Designing a minibinder against a DUF1330 domain-containing protein

The target is a DUF1330 domain-containing protein from Roseiarcaceae bacterium H3SJ34-1.

Target sequence: MVAYLFMERLELWDASFRDEYRALAARTTALHGGKYISVSRNHILLEGAGVPDVLSLVEFPTLGAAQEWYRSAEYQKAVKIRNTGSRDRLLLFEASAPAYAIAAGAT

Starting binder sequence: HLTRNERTAQELERLADEVKRSPHVTARERRQLSEVKKEVEAAGATPGEGGAKELAILNNLIMLFLS

A model of the two together, with the target as the first chain:
Amino acid sequence: MVAYLFMERLELWDASFRDEYRALAARTTALHGGKYISVSRNHILLEGAGVPDVLSLVEFPTLGAAQEWYRSAEYQKAVKIRNTGSRDRLLLFEASAPAYAIAAGAT
Amino acid sequence: HLTRNERTAQELERLADEVKRSPHVTARERRQLSEVKKEVEAAGATPGEGGAKELAILNNLIMLFLS
Repeated sequence: MVAYLFMERLELWDASFRDEYRALAARTTALHGGKYISVSRNHILLEGAGVPDVLSLVEFPTLGAAQEWYRSAEYQKAVKIRNTGSRDRLLLFEASAPAYAIAAGAT
Repeated sequence: HLTRNERTAQELERLADEVKRSPHVTARERRQLSEVKKEVEAAGATPGEGGAKELAILNNLIMLFLS
């Protein structure tokens, strides 16, 4: 079952990490089968508080692949670089199949 | 006549060149795009179906730099 990373940049005080972090993030996600499917700066707050600077949605082939990616030494290097200039929230979740697809897809 | 992967690589390489010309992309980011573009080209020149990882890396860089 595919998994998604939802990533929000909640605070940014120094953007100088950006190009080094992006290179490591692009490579490490790809090496673990991850694909960036959306990166947004034009999102609209409909309810709640706090509008993140950037939203990212990344698709991984499995939750396990995403967890291995997050724990990898290579991505953890990128985390240290990113933390020098921003505070982010990262959430992993598995894709939910709709009930009709679950009932049909026993195989 | 090109395979689906060859068409995807050509499209991503064109987008990478467009992104490199953006005034919002740094010199370091332009170098990173150029390096991965060379990796895609080299993988395409190697016998077999190498290049899927390089294409995924290029896609991820383009997505990040377009935003």

All structures and binding effects described here are computed predictions rather than measurements.

1. The first candidate makes three substitutions in the starting binder, our initial template: E29R, A56Y and N60G. Glu29 forms a salt bridge with target Arg22, Ala56 grazes target Ala30, and Asn60 hydrogen-bonds to target Thr29 and the backbone of Ala26, Gly34 and Tyr36. The candidate underperforms in silico, and no reliable pose emerges. Charge reversal, added bulk or lost hydrogen bonds could each be responsible.

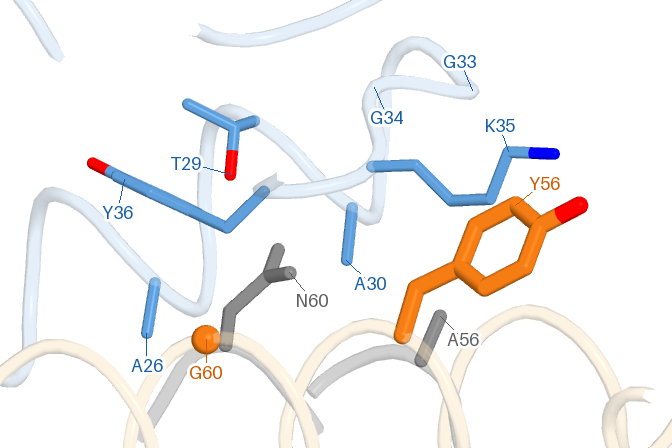
N60G and A56Y near target Ala26, Ala30, Gly34 and Tyr36, with old side chains gray, new ones orange and target residues blue. Here and below, any dashes link polar atoms that lie close in one sampled model; the text follows the consensus of the predictions, so the two can differ.

2. L64A shortens a leucine in the binder's third helix that lies against target Arg22, Ala26 and Tyr36. The substitution is predicted to be neutral. Alanine keeps the Tyr36 contact and a backbone hydrogen bond to Arg22, which apparently suffice here. The template stays.

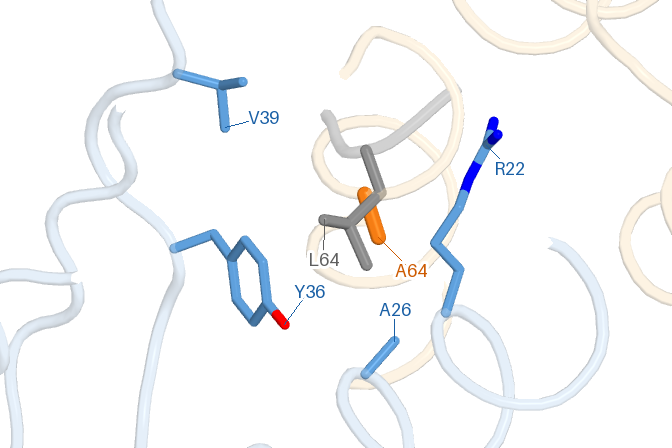
L64A beside target Arg22, Ala26 and Tyr36.

3. Q32N and L61M come together. Gln32, in the binder's second helix, brushes target Asp19 and Ala23, while Leu61 rests on target Ala26. Predicted binding is improved, and this becomes the template. Met61 keeps the Ala26 contact and Asn32 only skims Ala23, so the contacts offer little explanation.

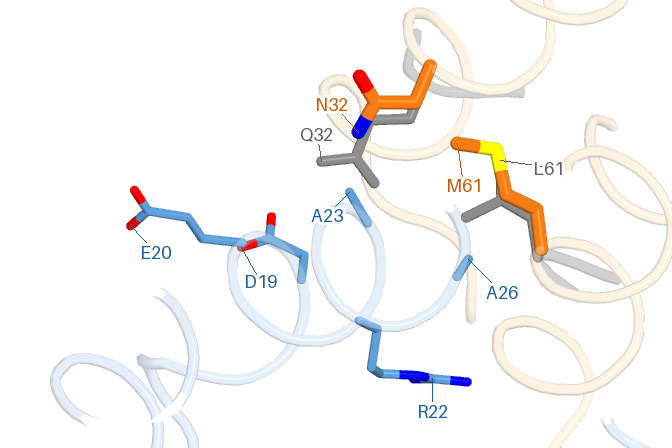
L61M and Q32N near target Asp19, Ala23 and Ala26.

4. This candidate combines I57V, N59H and M61L. Ile57 contacts target Arg27 and Ala30, Asn59 hydrogen-bonds to the backbone of target Tyr36, and Met61 sits on target Ala26. It outperforms the template in silico and replaces it. His59 keeps the hydrogen bond and also leans on target Lys35, Val57 adds target Ala26, and Leu61 reaches target Arg22. Elsewhere, binder His24 meets target Arg41, and binder Glu29 gains a salt bridge to target Arg18. Broader packing may help, but no single substitution can be credited.

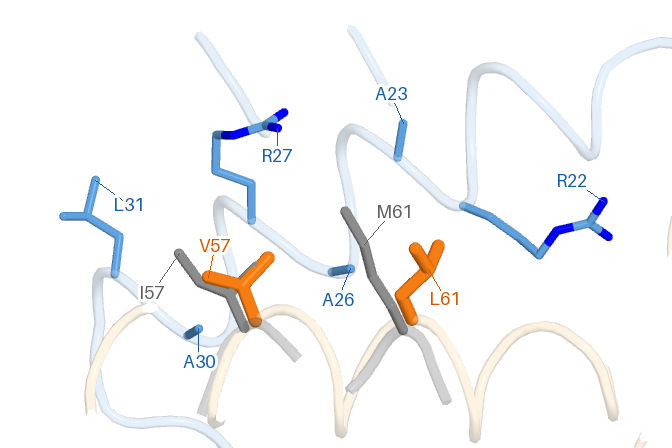
I57V and M61L beside target Arg22, Ala26, Arg27 and Ala30.

5. N32Q lengthens a binder side chain that only just reaches target Asp19. Predicted affinity decreases sharply. Gln32 settles against target Ala23, while binder His24, Leu61 and Leu64 lose contact with target Arg41, Arg22 and Ala25, respectively. The extra methylene may shift how the binder sits, so the template keeps asparagine.

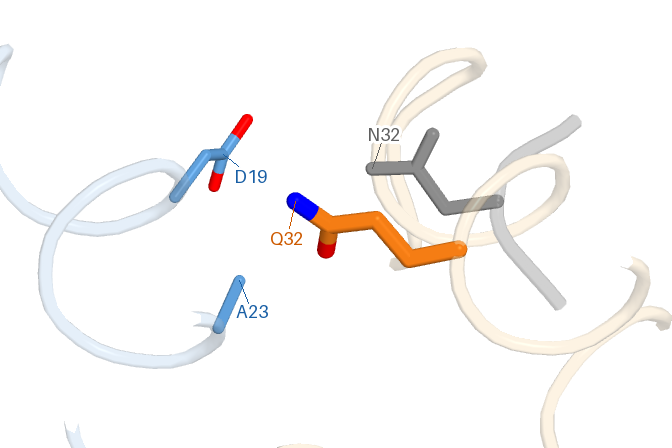
N32Q near target Asp19 and Ala23, with the old binder laid onto the new pose.

6. V57I is paired with F65A. Val57 touches target Ala26, Arg27 and Ala30, whereas Phe65 lies at the fringe of target Arg18 and Arg22. The pair is predicted to be strongly deleterious and is dropped. Ile57 retains Arg27 and Ala30, and Ala65 only grazes Arg22. Binder His24 and Leu61 lose the same contacts as in candidate 5, again suggesting a shifted fit.

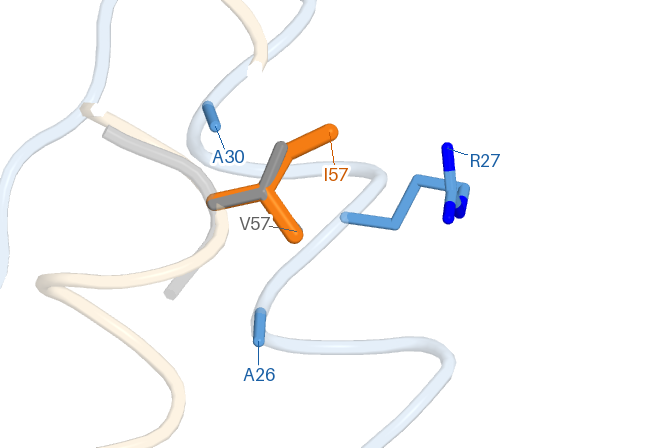
V57I beside target Ala26, Arg27 and Ala30.

7. Here L64M accompanies F65A. Leu64 nestles among target Arg22, Ala25, Ala26 and Tyr36, next to the lightly engaged Phe65. Predicted binding is greatly reduced, and the template stands. Met64 preserves leucine's packing partners, so suspicion falls on F65A, shared with candidate 6. The ring may support the binder's own structure, although this substitution is not isolated.

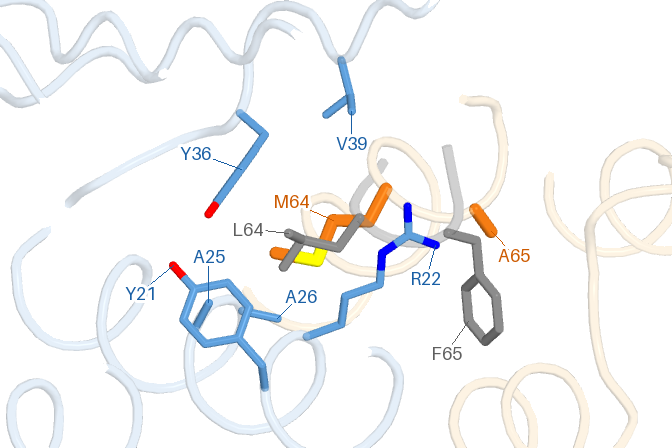
L64M and F65A near target Arg22, Ala25, Ala26 and Tyr36.

8. V57I alone adds a carbon to the valine facing target Ala26, Arg27 and Ala30. It is predicted to be beneficial and enters the template. Isoleucine gives up Ala26 but may better cover Ala30 and the nonpolar stem of Arg27. This result points to F65A as the liability in candidate 6.

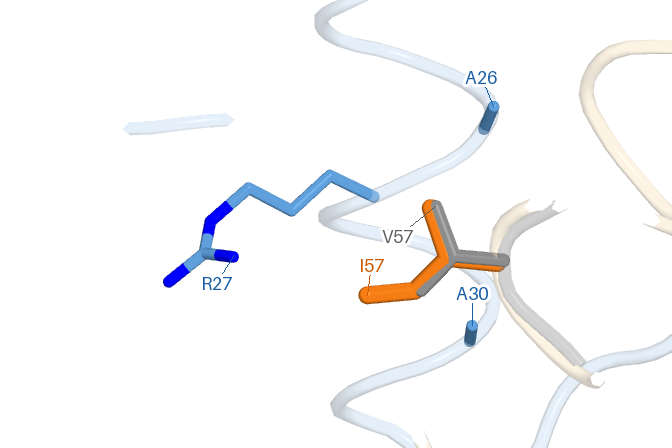
V57I against target Ala26, Arg27 and Ala30.

9. H24R replaces a binder loop histidine that rests against target Arg41. The candidate underperforms badly in silico and is set aside. Arg24 finds no lasting target contact. A mostly neutral imidazole can lie against arginine, whereas another positive charge is probably repelled.

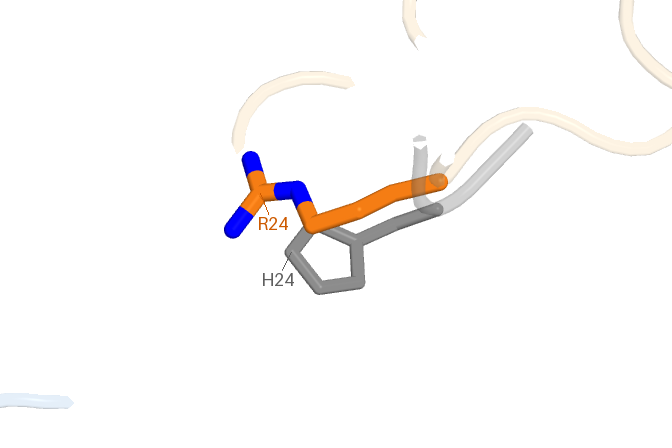
H24R with the old binder laid onto the new pose, and no target residue near enough to draw.

10. N60Y exchanges the binder amide that hydrogen-bonds to the backbone of target Ala26, Gly34 and Tyr36 for an aromatic ring. Predicted affinity decreases steeply, so Asn60 stays. The complex has no dependable pose. Tyrosine is probably too large for this recess and unable to reproduce asparagine's bonding geometry.

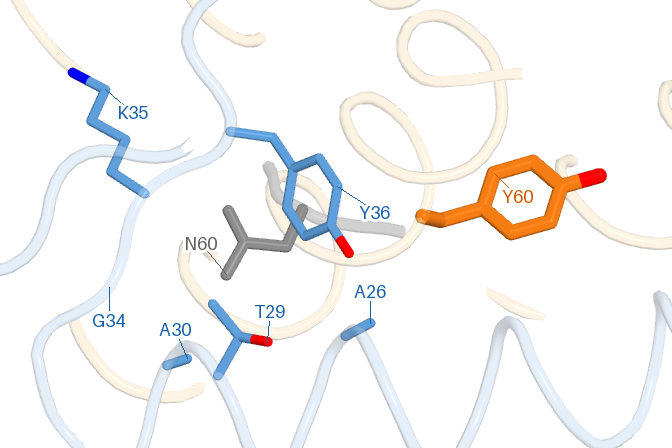
N60Y laid onto the earlier design's pose, near target Ala26, Gly34 and Tyr36.

11. L64V alters the binder leucine contacting target Arg22, Ala25, Ala26 and Tyr36. It is predicted to be highly damaging and is not kept. Valine loses both alanine contacts, and binder Leu61 and Met63 release target Arg22 and Val39. Since alanine was tolerated in the starting binder, size alone is an unlikely explanation. Valine's beta-branching may suit this helical position poorly.

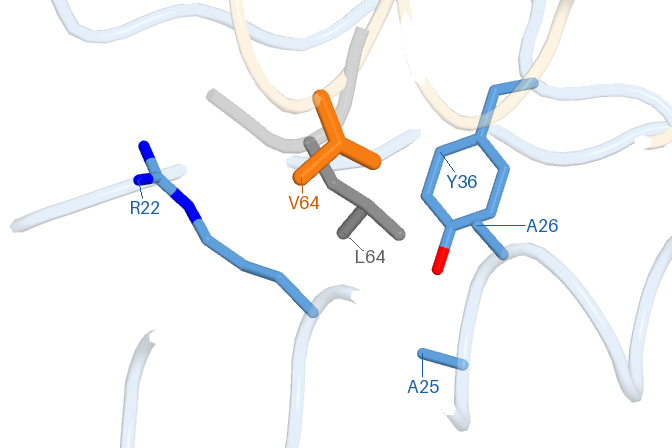
L64V beside target Arg22, Ala25, Ala26 and Tyr36.

12. E29W replaces the binder glutamate that bridges target Arg18 and Arg22 while lying near the like-charged Asp19. Predicted binding is much reduced, leaving the template in place. Trp29 makes no stable target contact. The lost salt bridges probably outweigh any relief from repulsion by Asp19.

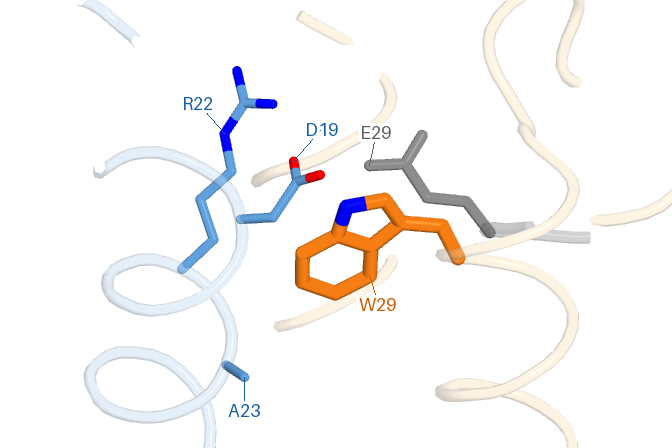
E29W near target Asp19, Arg22 and Ala23, with the old binder laid onto the new pose.

13. I57A, N60T and S67Y are combined. Ile57 covers target Arg27 and Ala30, Asn60 bonds to the target backbone, and the terminal Ser67 makes backbone hydrogen bonds with target Arg9 and Arg41. The candidate underperforms heavily in silico and is discarded. Tyr67 spreads over target residues including Met7, Val39 and Val54 and hydrogen-bonds to Asp88. However, Ala57 disengages and Thr60 lacks asparagine's hydrogen bonds, so new contacts at the edge apparently cannot offset losses at the center.

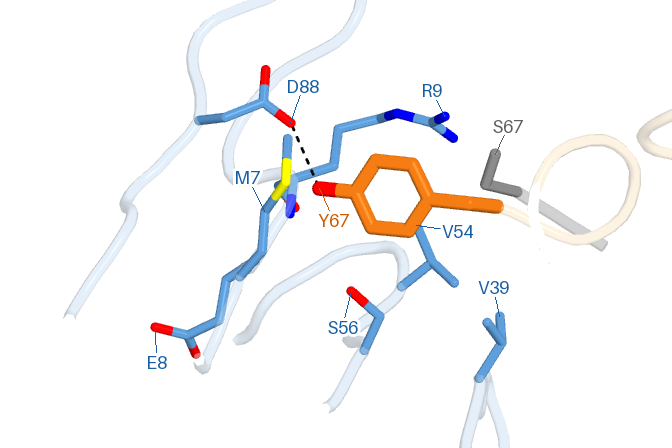
S67Y among target Met7, Arg9, Val39, Val54 and Asp88.

14. This candidate carries E29D, A56D and I57V. Glu29 pairs with target Arg18 and Arg22, Ala56 skims target Ala30, and Ile57 contacts target Arg27 and Ala30. Predicted binding is essentially unchanged, and the template is retained. Asp29 keeps only the Arg22 salt bridge, Asp56 remains peripheral, and Val57 regains target Ala26. Preserving the negative charge at 29 may be enough, although opposing effects could be cancelling.

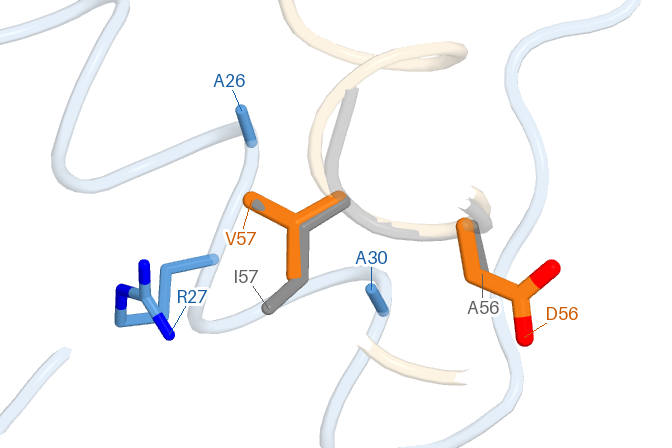
I57V and A56D near target Ala26, Arg27 and Ala30.

15. A56T, I57L and N60F alter the binder residues that brush target Ala30, cover Arg27 and Ala30, and bond to the target backbone, respectively. The set is predicted to be severely deleterious and is dropped. No convincing pose results. By analogy with N60Y, the ring at 60 is the likeliest cause.

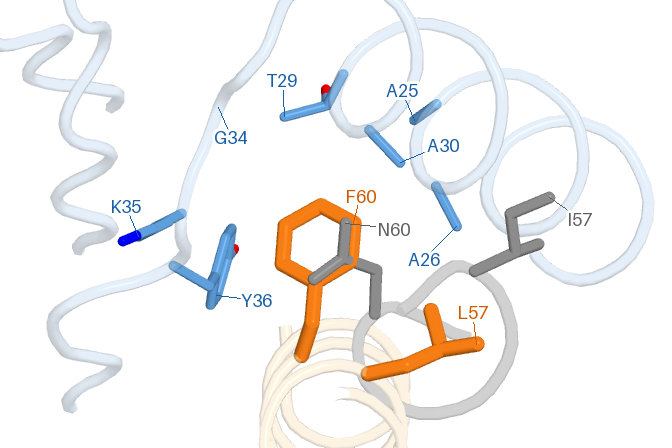
N60F and I57L near target Ala26, Ala30, Gly34 and Tyr36.

16. N60L, M63Q and L64I change the binder residues surrounding target Tyr36. Asn60 bonds to its backbone, Met63 spans it and target Ser38 and Val39, and Leu64 also covers the neighboring target helix. Predicted affinity decreases drastically, and the template stays. The pose is uncertain. Leucine resembles asparagine in shape but has no side-chain hydrogen bonds to offer, though the polar Gln63 and beta-branched Ile64 may share the blame.

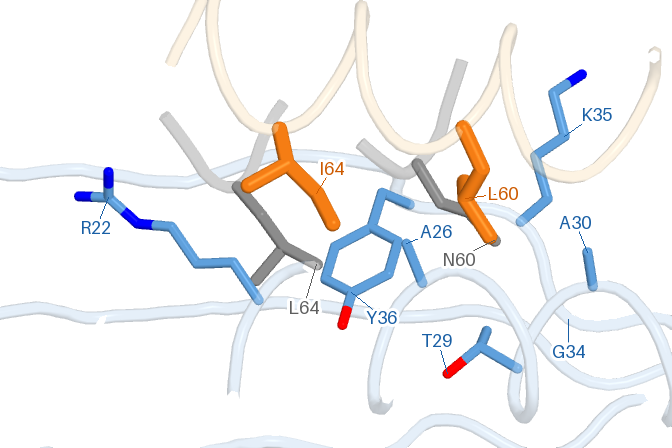
N60L and L64I near target Arg22, Ala26, Gly34 and Tyr36.

17. E29Q keeps the size but removes the charge of the binder residue paired with target Arg18 and Arg22. It is predicted to be very damaging and is not adopted. Gln29 has no persistent target contact, and binder His24 and Leu66 both lose target Arg41. Together with the tryptophan and aspartate results, this suggests that charge matters more than shape here.

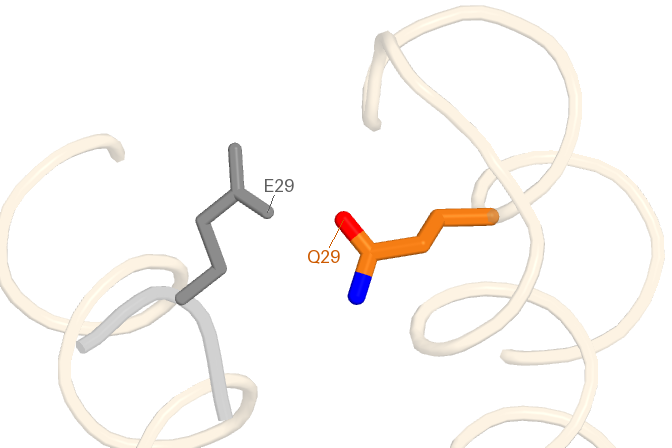
E29Q with the old binder laid onto the new pose, and no target residue within drawing range.

The best design is candidate 8. It differs from the start only by Q32N and N59H, yet its predicted binding is greatly improved and its modelled interface is confident.

Final binder sequence: HLTRNERTAQELERLADEVKRSPHVTARERRNLSEVKKEVEAAGATPGEGGAKELAILHNLIMLFLS

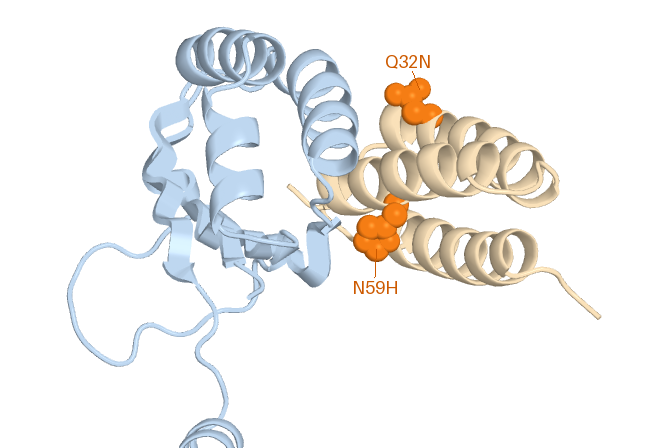
The whole final complex, with the target pale blue, the binder pale orange and side chains that differ from the start as orange spheres.

The predictions favor a binder whose third helix lies across the target's helix around Ala26 and its strand around Tyr36. At the center, binder position 60 calls for asparagine, whose small amide bonds to the target backbone; every candidate replacing it fares worse. Nonpolar side chains surround it: isoleucine in preference to valine at 57, leucine at 61 and 64, and methionine at 63. His59 adds contact with target Lys35, although its contribution is not isolated.

Toward the edges, the predictions favor an acidic residue at binder position 29 facing target Arg18 and Arg22, histidine at 24 beside target Arg41, asparagine at 32 and probably phenylalanine at 65. They argue against bulky or nonpolar residues at 60, valine at 64, arginine at 24, glutamine at 32 and loss of the negative charge at 29.